# Designing a minibinder against a Sneathiella DUF427 domain-containing protein

Target sequence: MQSAPGFTNNPAHKIVISLSSKRCHIFCDDQLIASTENALELDESGYATRYYIPLSDCTQSFFVPSDHTTYCPFKGHARYWSLMVGGRKIKNAVWGYDAPFNECAALKDHVCFYTELEGFDLRAD

Starting binder sequence: QKPGIRKVMVEVELPDGSDEILVILDLEKKKIIQIPRKENYQNNLEELKKKVKEKVDKEVFGR

Modelled complex:
Amino acid sequence: MQSAPGFTNNPAHKIVISLSSKRCHIFCDDQLIASTENALELDESGYATRYYIPLSDCTQSFFVPSDHTTYCPFKGHARYWSLMVGGRKIKNAVWGYDAPFNECAALKDHVCFYTELEGFDLRAD
Amino acid sequence: QKPGIRKVMVEVELPDGSDEILVILDLEKKKIIQIPRKENYQNNLEELKKKVKEKVDKEVFGR
Repeated sequence: MQSAPGFTNNPAHKIVISLSSKRCHIFCDDQLIASTENALELDESGYATRYYIPLSDCTQSFFVPSDHTTYCPFKGHARYWSLMVGGRKIKNAVWGYDAPFNECAALKDHVCFYTELEGFDLRAD
Repeated sequence: QKPGIRKVMVEVELPDGSDEILVILDLEKKKIIQIPRKENYQNNLEELKKKVKEKVDKEVFGR
């Protein structure tokens, strides 16, 4: 377990992770990719809410592991998947944190979708 | 997509590595409408906006 170093350099930065009261469905090219009643809502200073979905509630046969990684000094190292949907590959459309920093520990075993990409429809109700 | 509105992927170099960022453009007004960020790897919105604008001006608008 590791504390996020980003808060040392930016102590005013705020991240709140809460259990969503909404049912979440993610479609891509009319295929249901994820459906959950257990989404997390992540609210972060300066950004719109992101929905983090339990990996176990995703149709993982659509997921293609990716070598792409990014780093967030508040959340940790993100690993990525592409999606393969009906023969269309959507590069690096999914990310998650295998070892999130302590402040974001709830993100473990959850993924987030880049739902602004073409073909996505996120329904949260 | 609406006419004149285009979604493009732009590769940018950030302090913690390169990434591909979705950018929504108004091609008629030659303006960036939105940069829907992958919030989970960076938190410096102004630096991201600057780098995206530089790349779009060069690679999309030919400047």

Every structure here, and every gain, loss or tie, is a computational estimate rather than a measurement.

## The binder's strands and central loop

Does E20M, in the binder's second strand, compromise recognition of the target?

Prediction: Yes, recognition is compromised. Neither the starting design, our first incumbent, nor this variant docks convincingly, so contacts cannot explain the loss.

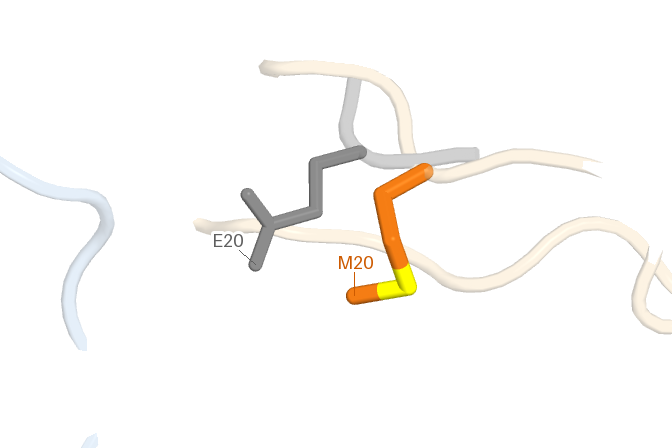
E20M, with the old side chain gray and the new one orange; target residues, blue in the close-ups, are too distant to appear. These views use one predicted model apiece and draw its polar contacts as dashes; the text goes by what most predictions agree on, which may be fewer bonds.

Is the neighbouring substitution D19Q likely to hurt the interaction?

Prediction: Yes, it likely hurts. The strand loses a negative charge, but the binder's placement is uncertain before and after.

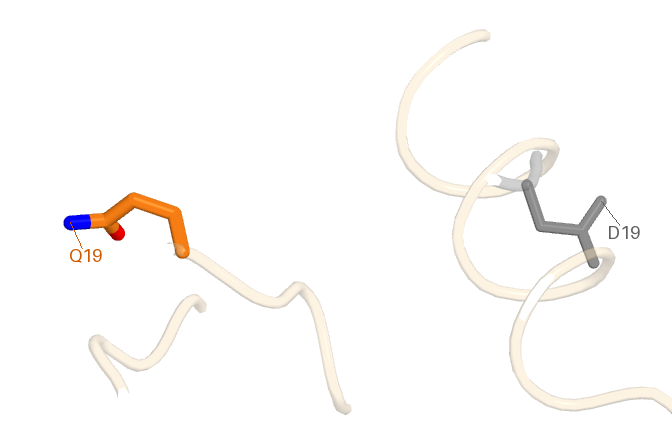
D19Q, with no target residue close enough to draw.

Assume E39K reverses a charge in the binder's central loop. Is binding predicted to drop?

Prediction: Yes, it drops. Again, no reliable pose reveals why.

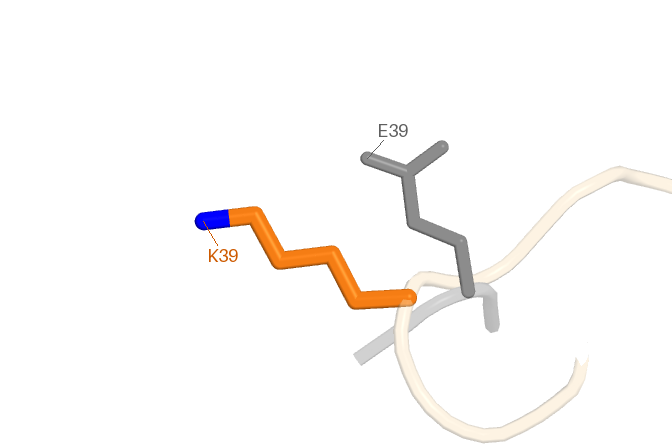
E39K, with no target residue nearby.

Is K7E/N40L/Q42L a favourable change?

Prediction: No, it is unfavourable. Reversing a first-strand charge and replacing two loop amides with leucines leaves the docking unresolved.

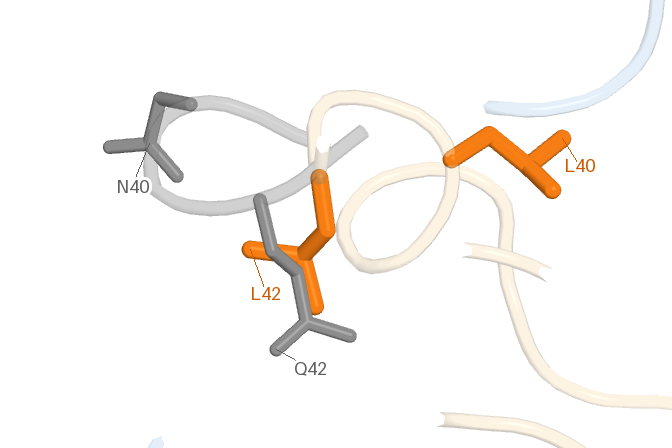
N40L/Q42L, with no target residue in range.

Is predicted binding preserved, improved or reduced following E20Y/K38Y/Y41R?

Prediction: Reduced. These strand and loop substitutions yield no trustworthy complex either, so the cause is unknown.

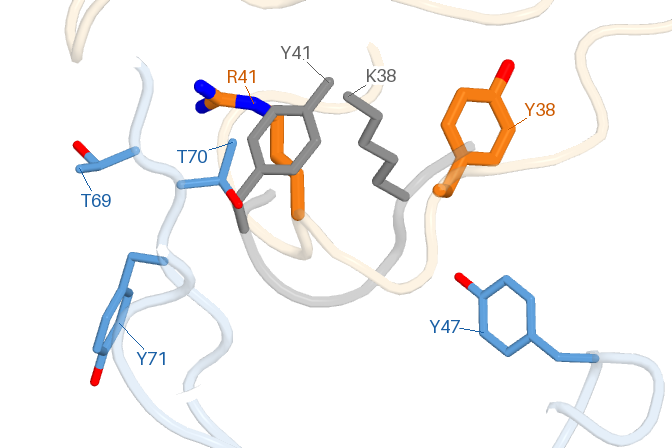
K38Y/Y41R with target Y47, T69, T70 and Y71.

Does Q42A, in the central loop, compromise recognition?

Prediction: No, recognition improves, and this variant becomes the incumbent. A credible pose appears, with A42 resting against target F74. A small side chain may let the loop approach that ring more easily than the longer, polar glutamine does.

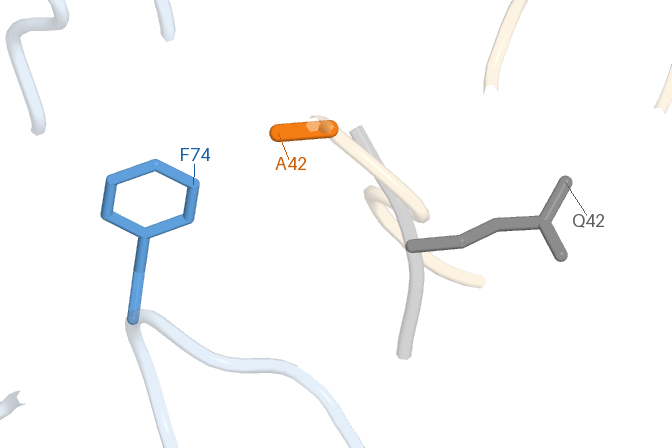
Q42A beside target F74.

## Around the target's aromatic and charged residues

Is K7S/D19E/K38P likely to hurt the interaction?

Prediction: Yes, badly. In the incumbent, K7 forms a salt bridge with target E118 and a hydrogen bond to the E116 backbone. Binder D19 hydrogen-bonds to target H68 and touches T70, while binder K38 lies against target Y80, W95 and Y114. The variant has no dependable pose. Serine and proline lack lysine's reach and charge, and glutamate may overshoot, but their effects cannot be separated.

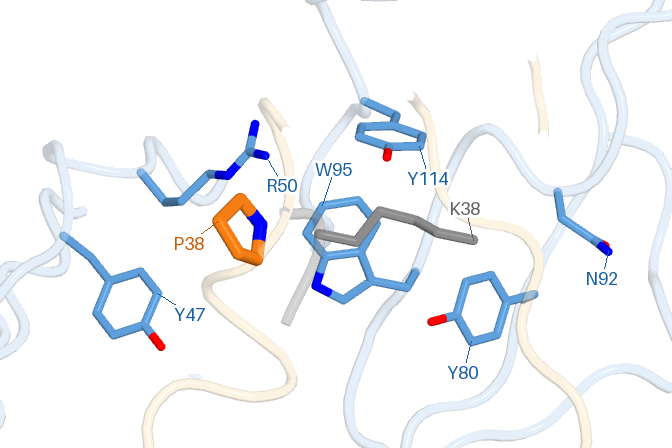
K38P overlaid on the incumbent's pose, with target Y47, Y80, W95 and Y114.

Assume N43L/L45P is introduced where the loop meets the binder's helix. Is binding predicted to drop?

Prediction: No, it rises, and both substitutions are carried forward. N43 only brushes target N9, N10 and P73, and L45 grazes target Y47. Neither replacement makes a lasting contact, but binder E39 now packs against target Y97, and binder A42 against target P73. The benefit may be indirect, perhaps through proline stiffening the start of the helix.

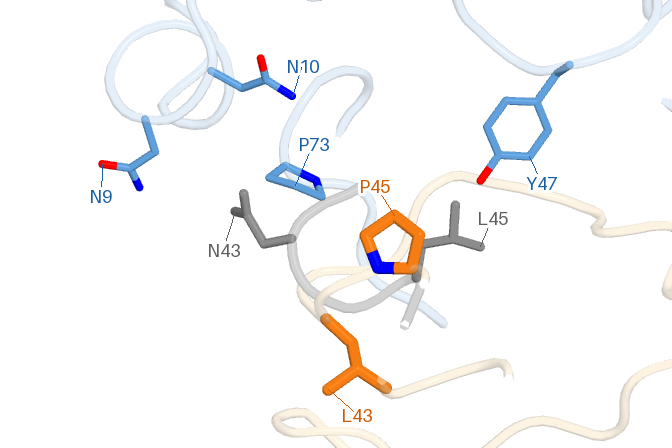
N43L/L45P with target N9, N10, Y47 and P73.

Is D19Q/I21V/N40D a favourable change?

Prediction: No, it is strongly unfavourable. The pose becomes unreliable. In the incumbent, D19 contacts target H68 and T70, I21 skims target Y114, and N40 hydrogen-bonds to target H13, E44 and Y47. Aspartate cannot donate hydrogen bonds as asparagine does and may be repelled by target E44, though the strand substitutions could also contribute.

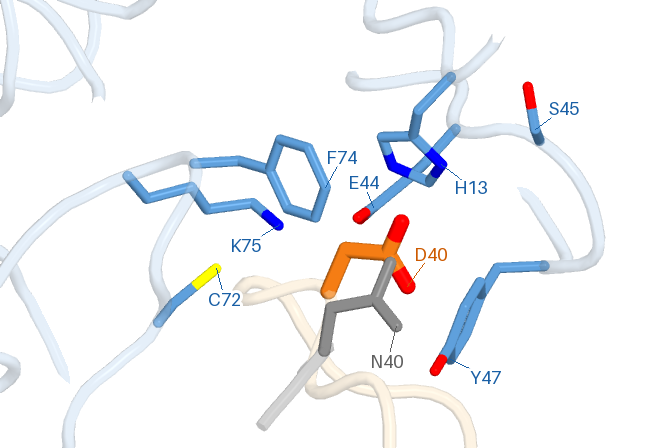
N40D overlaid on the incumbent's pose, with target H13, E44, Y47 and F74.

Is predicted binding preserved, improved or reduced following K7E/R37L/K38Y?

Prediction: Greatly reduced. Three positive side chains go: K7 beside target E116 and E118, R37 hydrogen-bonded to target Y47, and K38 against target W95 and Y114. No convincing pose remains. Placing glutamate beside two target glutamates is one plausible cause, and crowding from the new tyrosine is another.

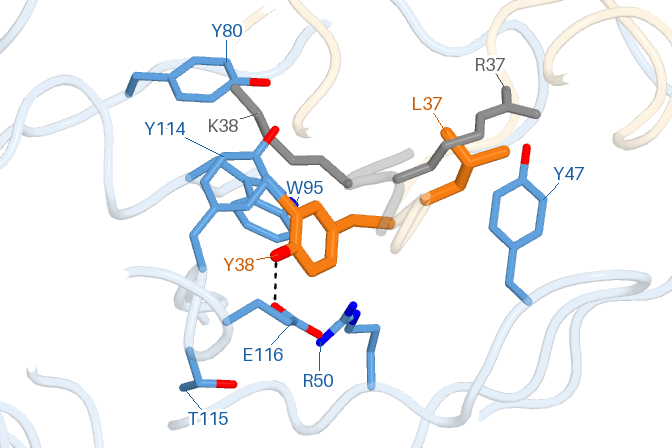
K38Y/R37L with target Y47, R50, W95 and Y114.

Does M9V/E20Y compromise recognition?

Prediction: Yes, severely. In the incumbent's strands, M9 packs against target L117 and E20 forms a salt bridge with target K91. Valine may be too short for the first role, and tyrosine lacks the charge for the second. The variant cannot be placed reliably.

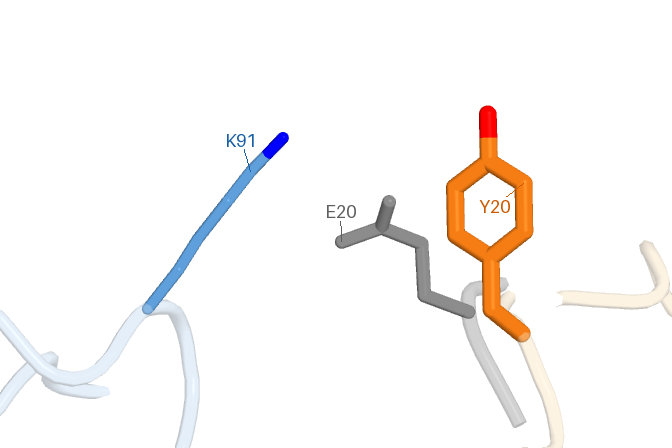
E20Y overlaid on the incumbent's pose, with target K91.

Is E20D/K38P/E39D likely to hurt the interaction?

Prediction: Yes, considerably. D20 hardly reaches target K91, and P38 sits against target Y47 instead of W95 and Y114. Binder E39 has a salt bridge to target K75 and hydrogen bonds to target Y52, W95 and Y97; D39 trades these for a backbone hydrogen bond to K75 and remains near the like-charged target E44. Both acids keep their charge yet lose their salt bridges, suggesting that length matters.

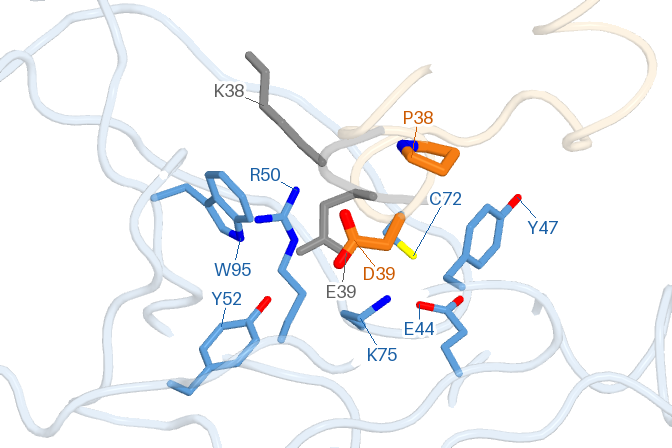
E39D/K38P with target E44, Y47, Y52, K75 and W95.

## The loop along target Y47 and the flanking strands

Assume R37A/N40S/A42G is introduced. Is binding predicted to drop?

Prediction: No, it rises sharply, making this the incumbent. A37 gives up arginine's hydrogen bond to target Y47 but retains the packing there and a backbone bond to target R50. S40 loses asparagine's hydrogen bonds to target H13 and Y47, yet bonds to target E44 through both side chain and backbone. G42 only grazes target C72, P73 and F74, whereas alanine packs on Y71 and P73.

Elsewhere, binder D19 gains a hydrogen bond to target Y80, binder K38 gains a backbone bond to target R50, and binder E39 leaves target Y97 and packs on C72. Smaller residues may let the loop settle closer, though none can be credited alone.

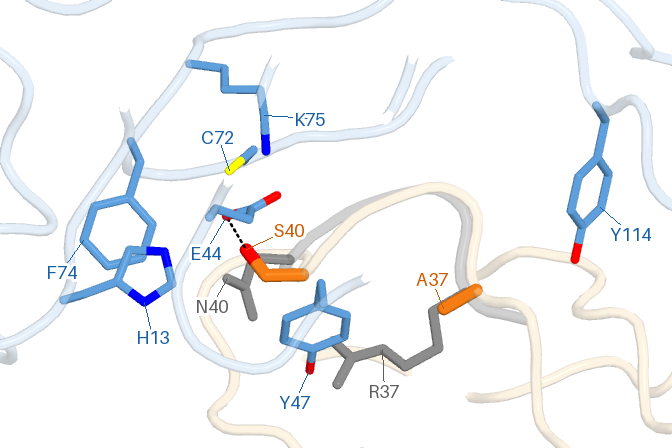
N40S/R37A with target H13, E44, Y47 and F74.

Is L43M a favourable change?

Prediction: It is roughly neutral, and the incumbent stays. Leucine and methionine both hydrogen-bond to target Y47 through their backbone, which probably explains the tolerance.

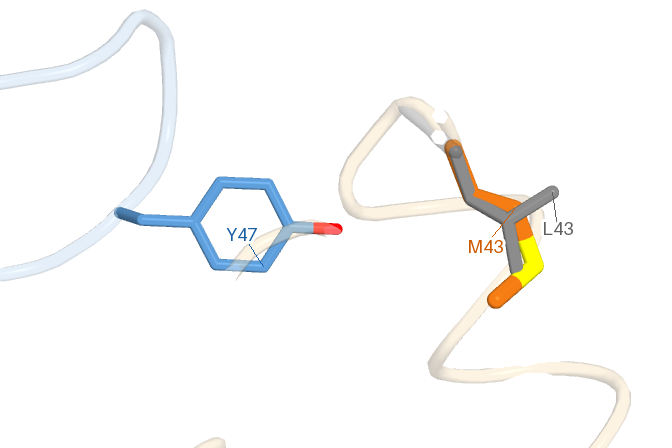
L43M beside target Y47.

Is predicted binding preserved, improved or reduced following D19N/N44Y?

Prediction: Greatly reduced. The incumbent's D19 hydrogen-bonds to target H68 and Y80, and its N44 makes a backbone bond to target Y47. The variant docks unconvincingly. Asparagine may be a poorer acceptor than aspartate, or the bulky tyrosine may distort the loop.

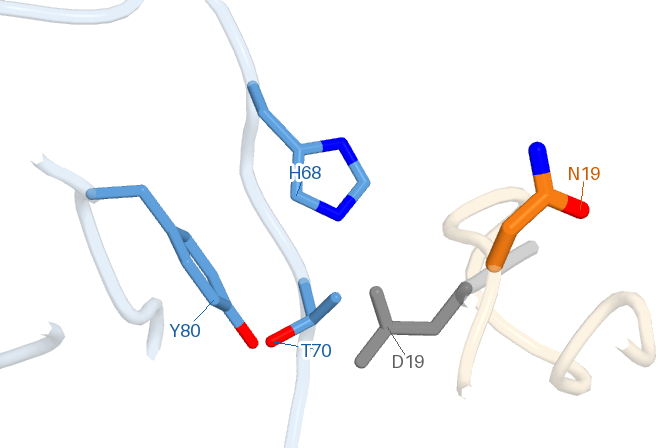
D19N overlaid on the incumbent's pose, with target H68, T70 and Y80.

Does P36N, in the central loop, compromise recognition?

Prediction: No, recognition is essentially unaffected, and the incumbent stays. Asparagine retains proline's backbone bond to target Y114 and its packing on E116. Binder K7 loses its bond to the target E116 backbone, and binder L22 its packing on target Y114 and L117, at little apparent cost.

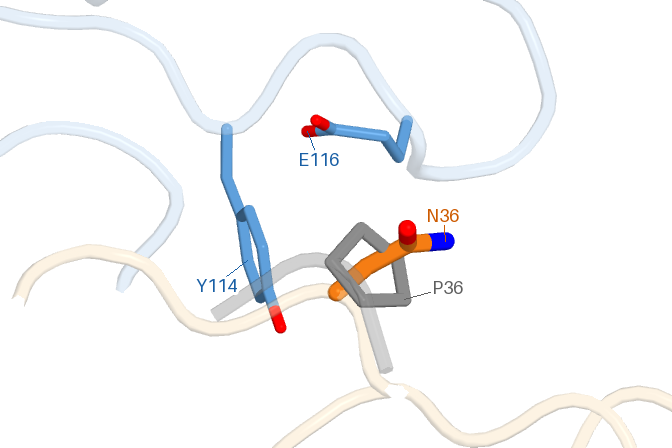
P36N with target Y114 and E116.

Is K38R/S40E/L43Q likely to hurt the interaction?

Prediction: Yes, substantially. R38 keeps lysine's aromatic partners and hydrogen-bonds to the target N92 backbone, but loses the backbone bond to target R50. E40 contacts target H13, Y47 and F74 while giving up serine's bonds to target E44. Q43 loses the backbone bond to target Y47, and binder M9 and D19 part from target L117 and Y80, respectively. Larger residues and repulsion from target E44 may displace the loop.

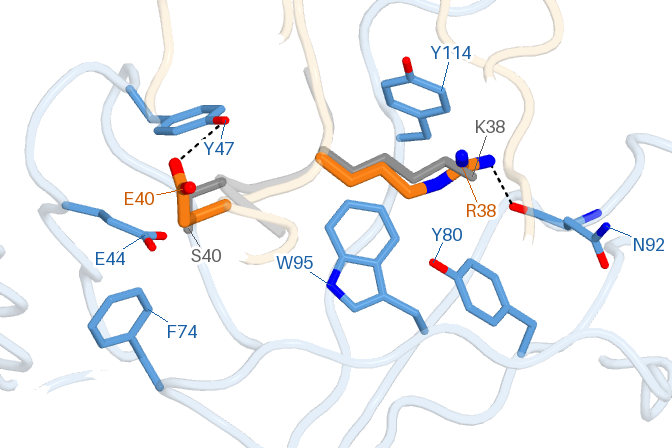
S40E/K38R with target E44, Y47, F74, Y80, N92, W95 and Y114.

Assume M9Y/E20Q/L43Q is introduced. Is binding predicted to drop?

Prediction: Yes, steeply. Y9 keeps methionine's contact with target L117 and adds Y114, but neutral Q20 loses the salt bridge to target K91. Q43 retains its backbone bond to target Y47, while binder N44 loses its own. The missing salt bridge is a plausible cause, though it is not tested alone here.

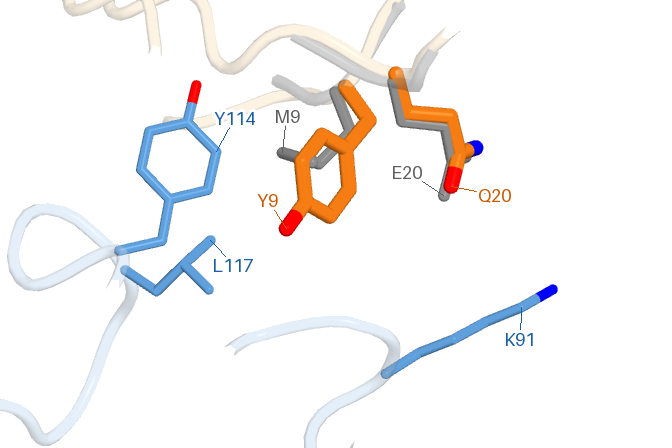
M9Y/E20Q with target K91, Y114 and L117.

## What this target wants

The best design carries R37A/N40S/A42G on top of Q42A and N43L/L45P. It has a confidently modelled interface and is predicted to bind far better than the start.

Final sequence: QKPGIRKVMVEVELPDGSDEILVILDLEKKKIIQIPAKESYGLNPEELKKKVKEKVDKEVFGR

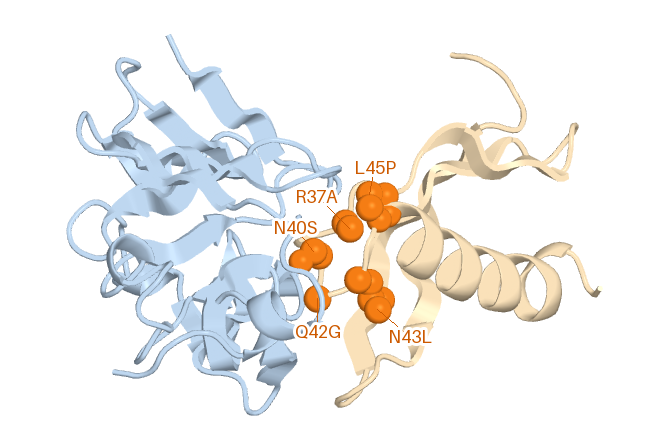
The final complex, with the target pale blue, the binder pale orange and side chains that differ from the start as orange spheres.

The predictions favor a binder loop that lies close to the target and bonds through its backbone: position 36 to target Y114, 37 and 38 to R50, 40 to E44, and 43 and 44 to Y47. Small residues suit binder positions 37, 40 and 42, while P45 and L48 in the binder's helix pack on target Y47. Position 36 tolerates asparagine, and 43 methionine.

Within that loop, the predictions favor lysine at 38, against target Y80, W95 and Y114, and glutamate at 39, reaching target K75. On the strands, they favor K7 for target E118, D19 for target H68 and Y80, E20 for target K91, and hydrophobic M9 and L22 for target L117.

They disfavor shortening or neutralizing the acids at binder positions 20 and 39, replacing D19 or K38, and putting an acid at 7 or 40, beside target glutamates. Most of this evidence comes from combined substitutions, so each single-position preference remains an inference.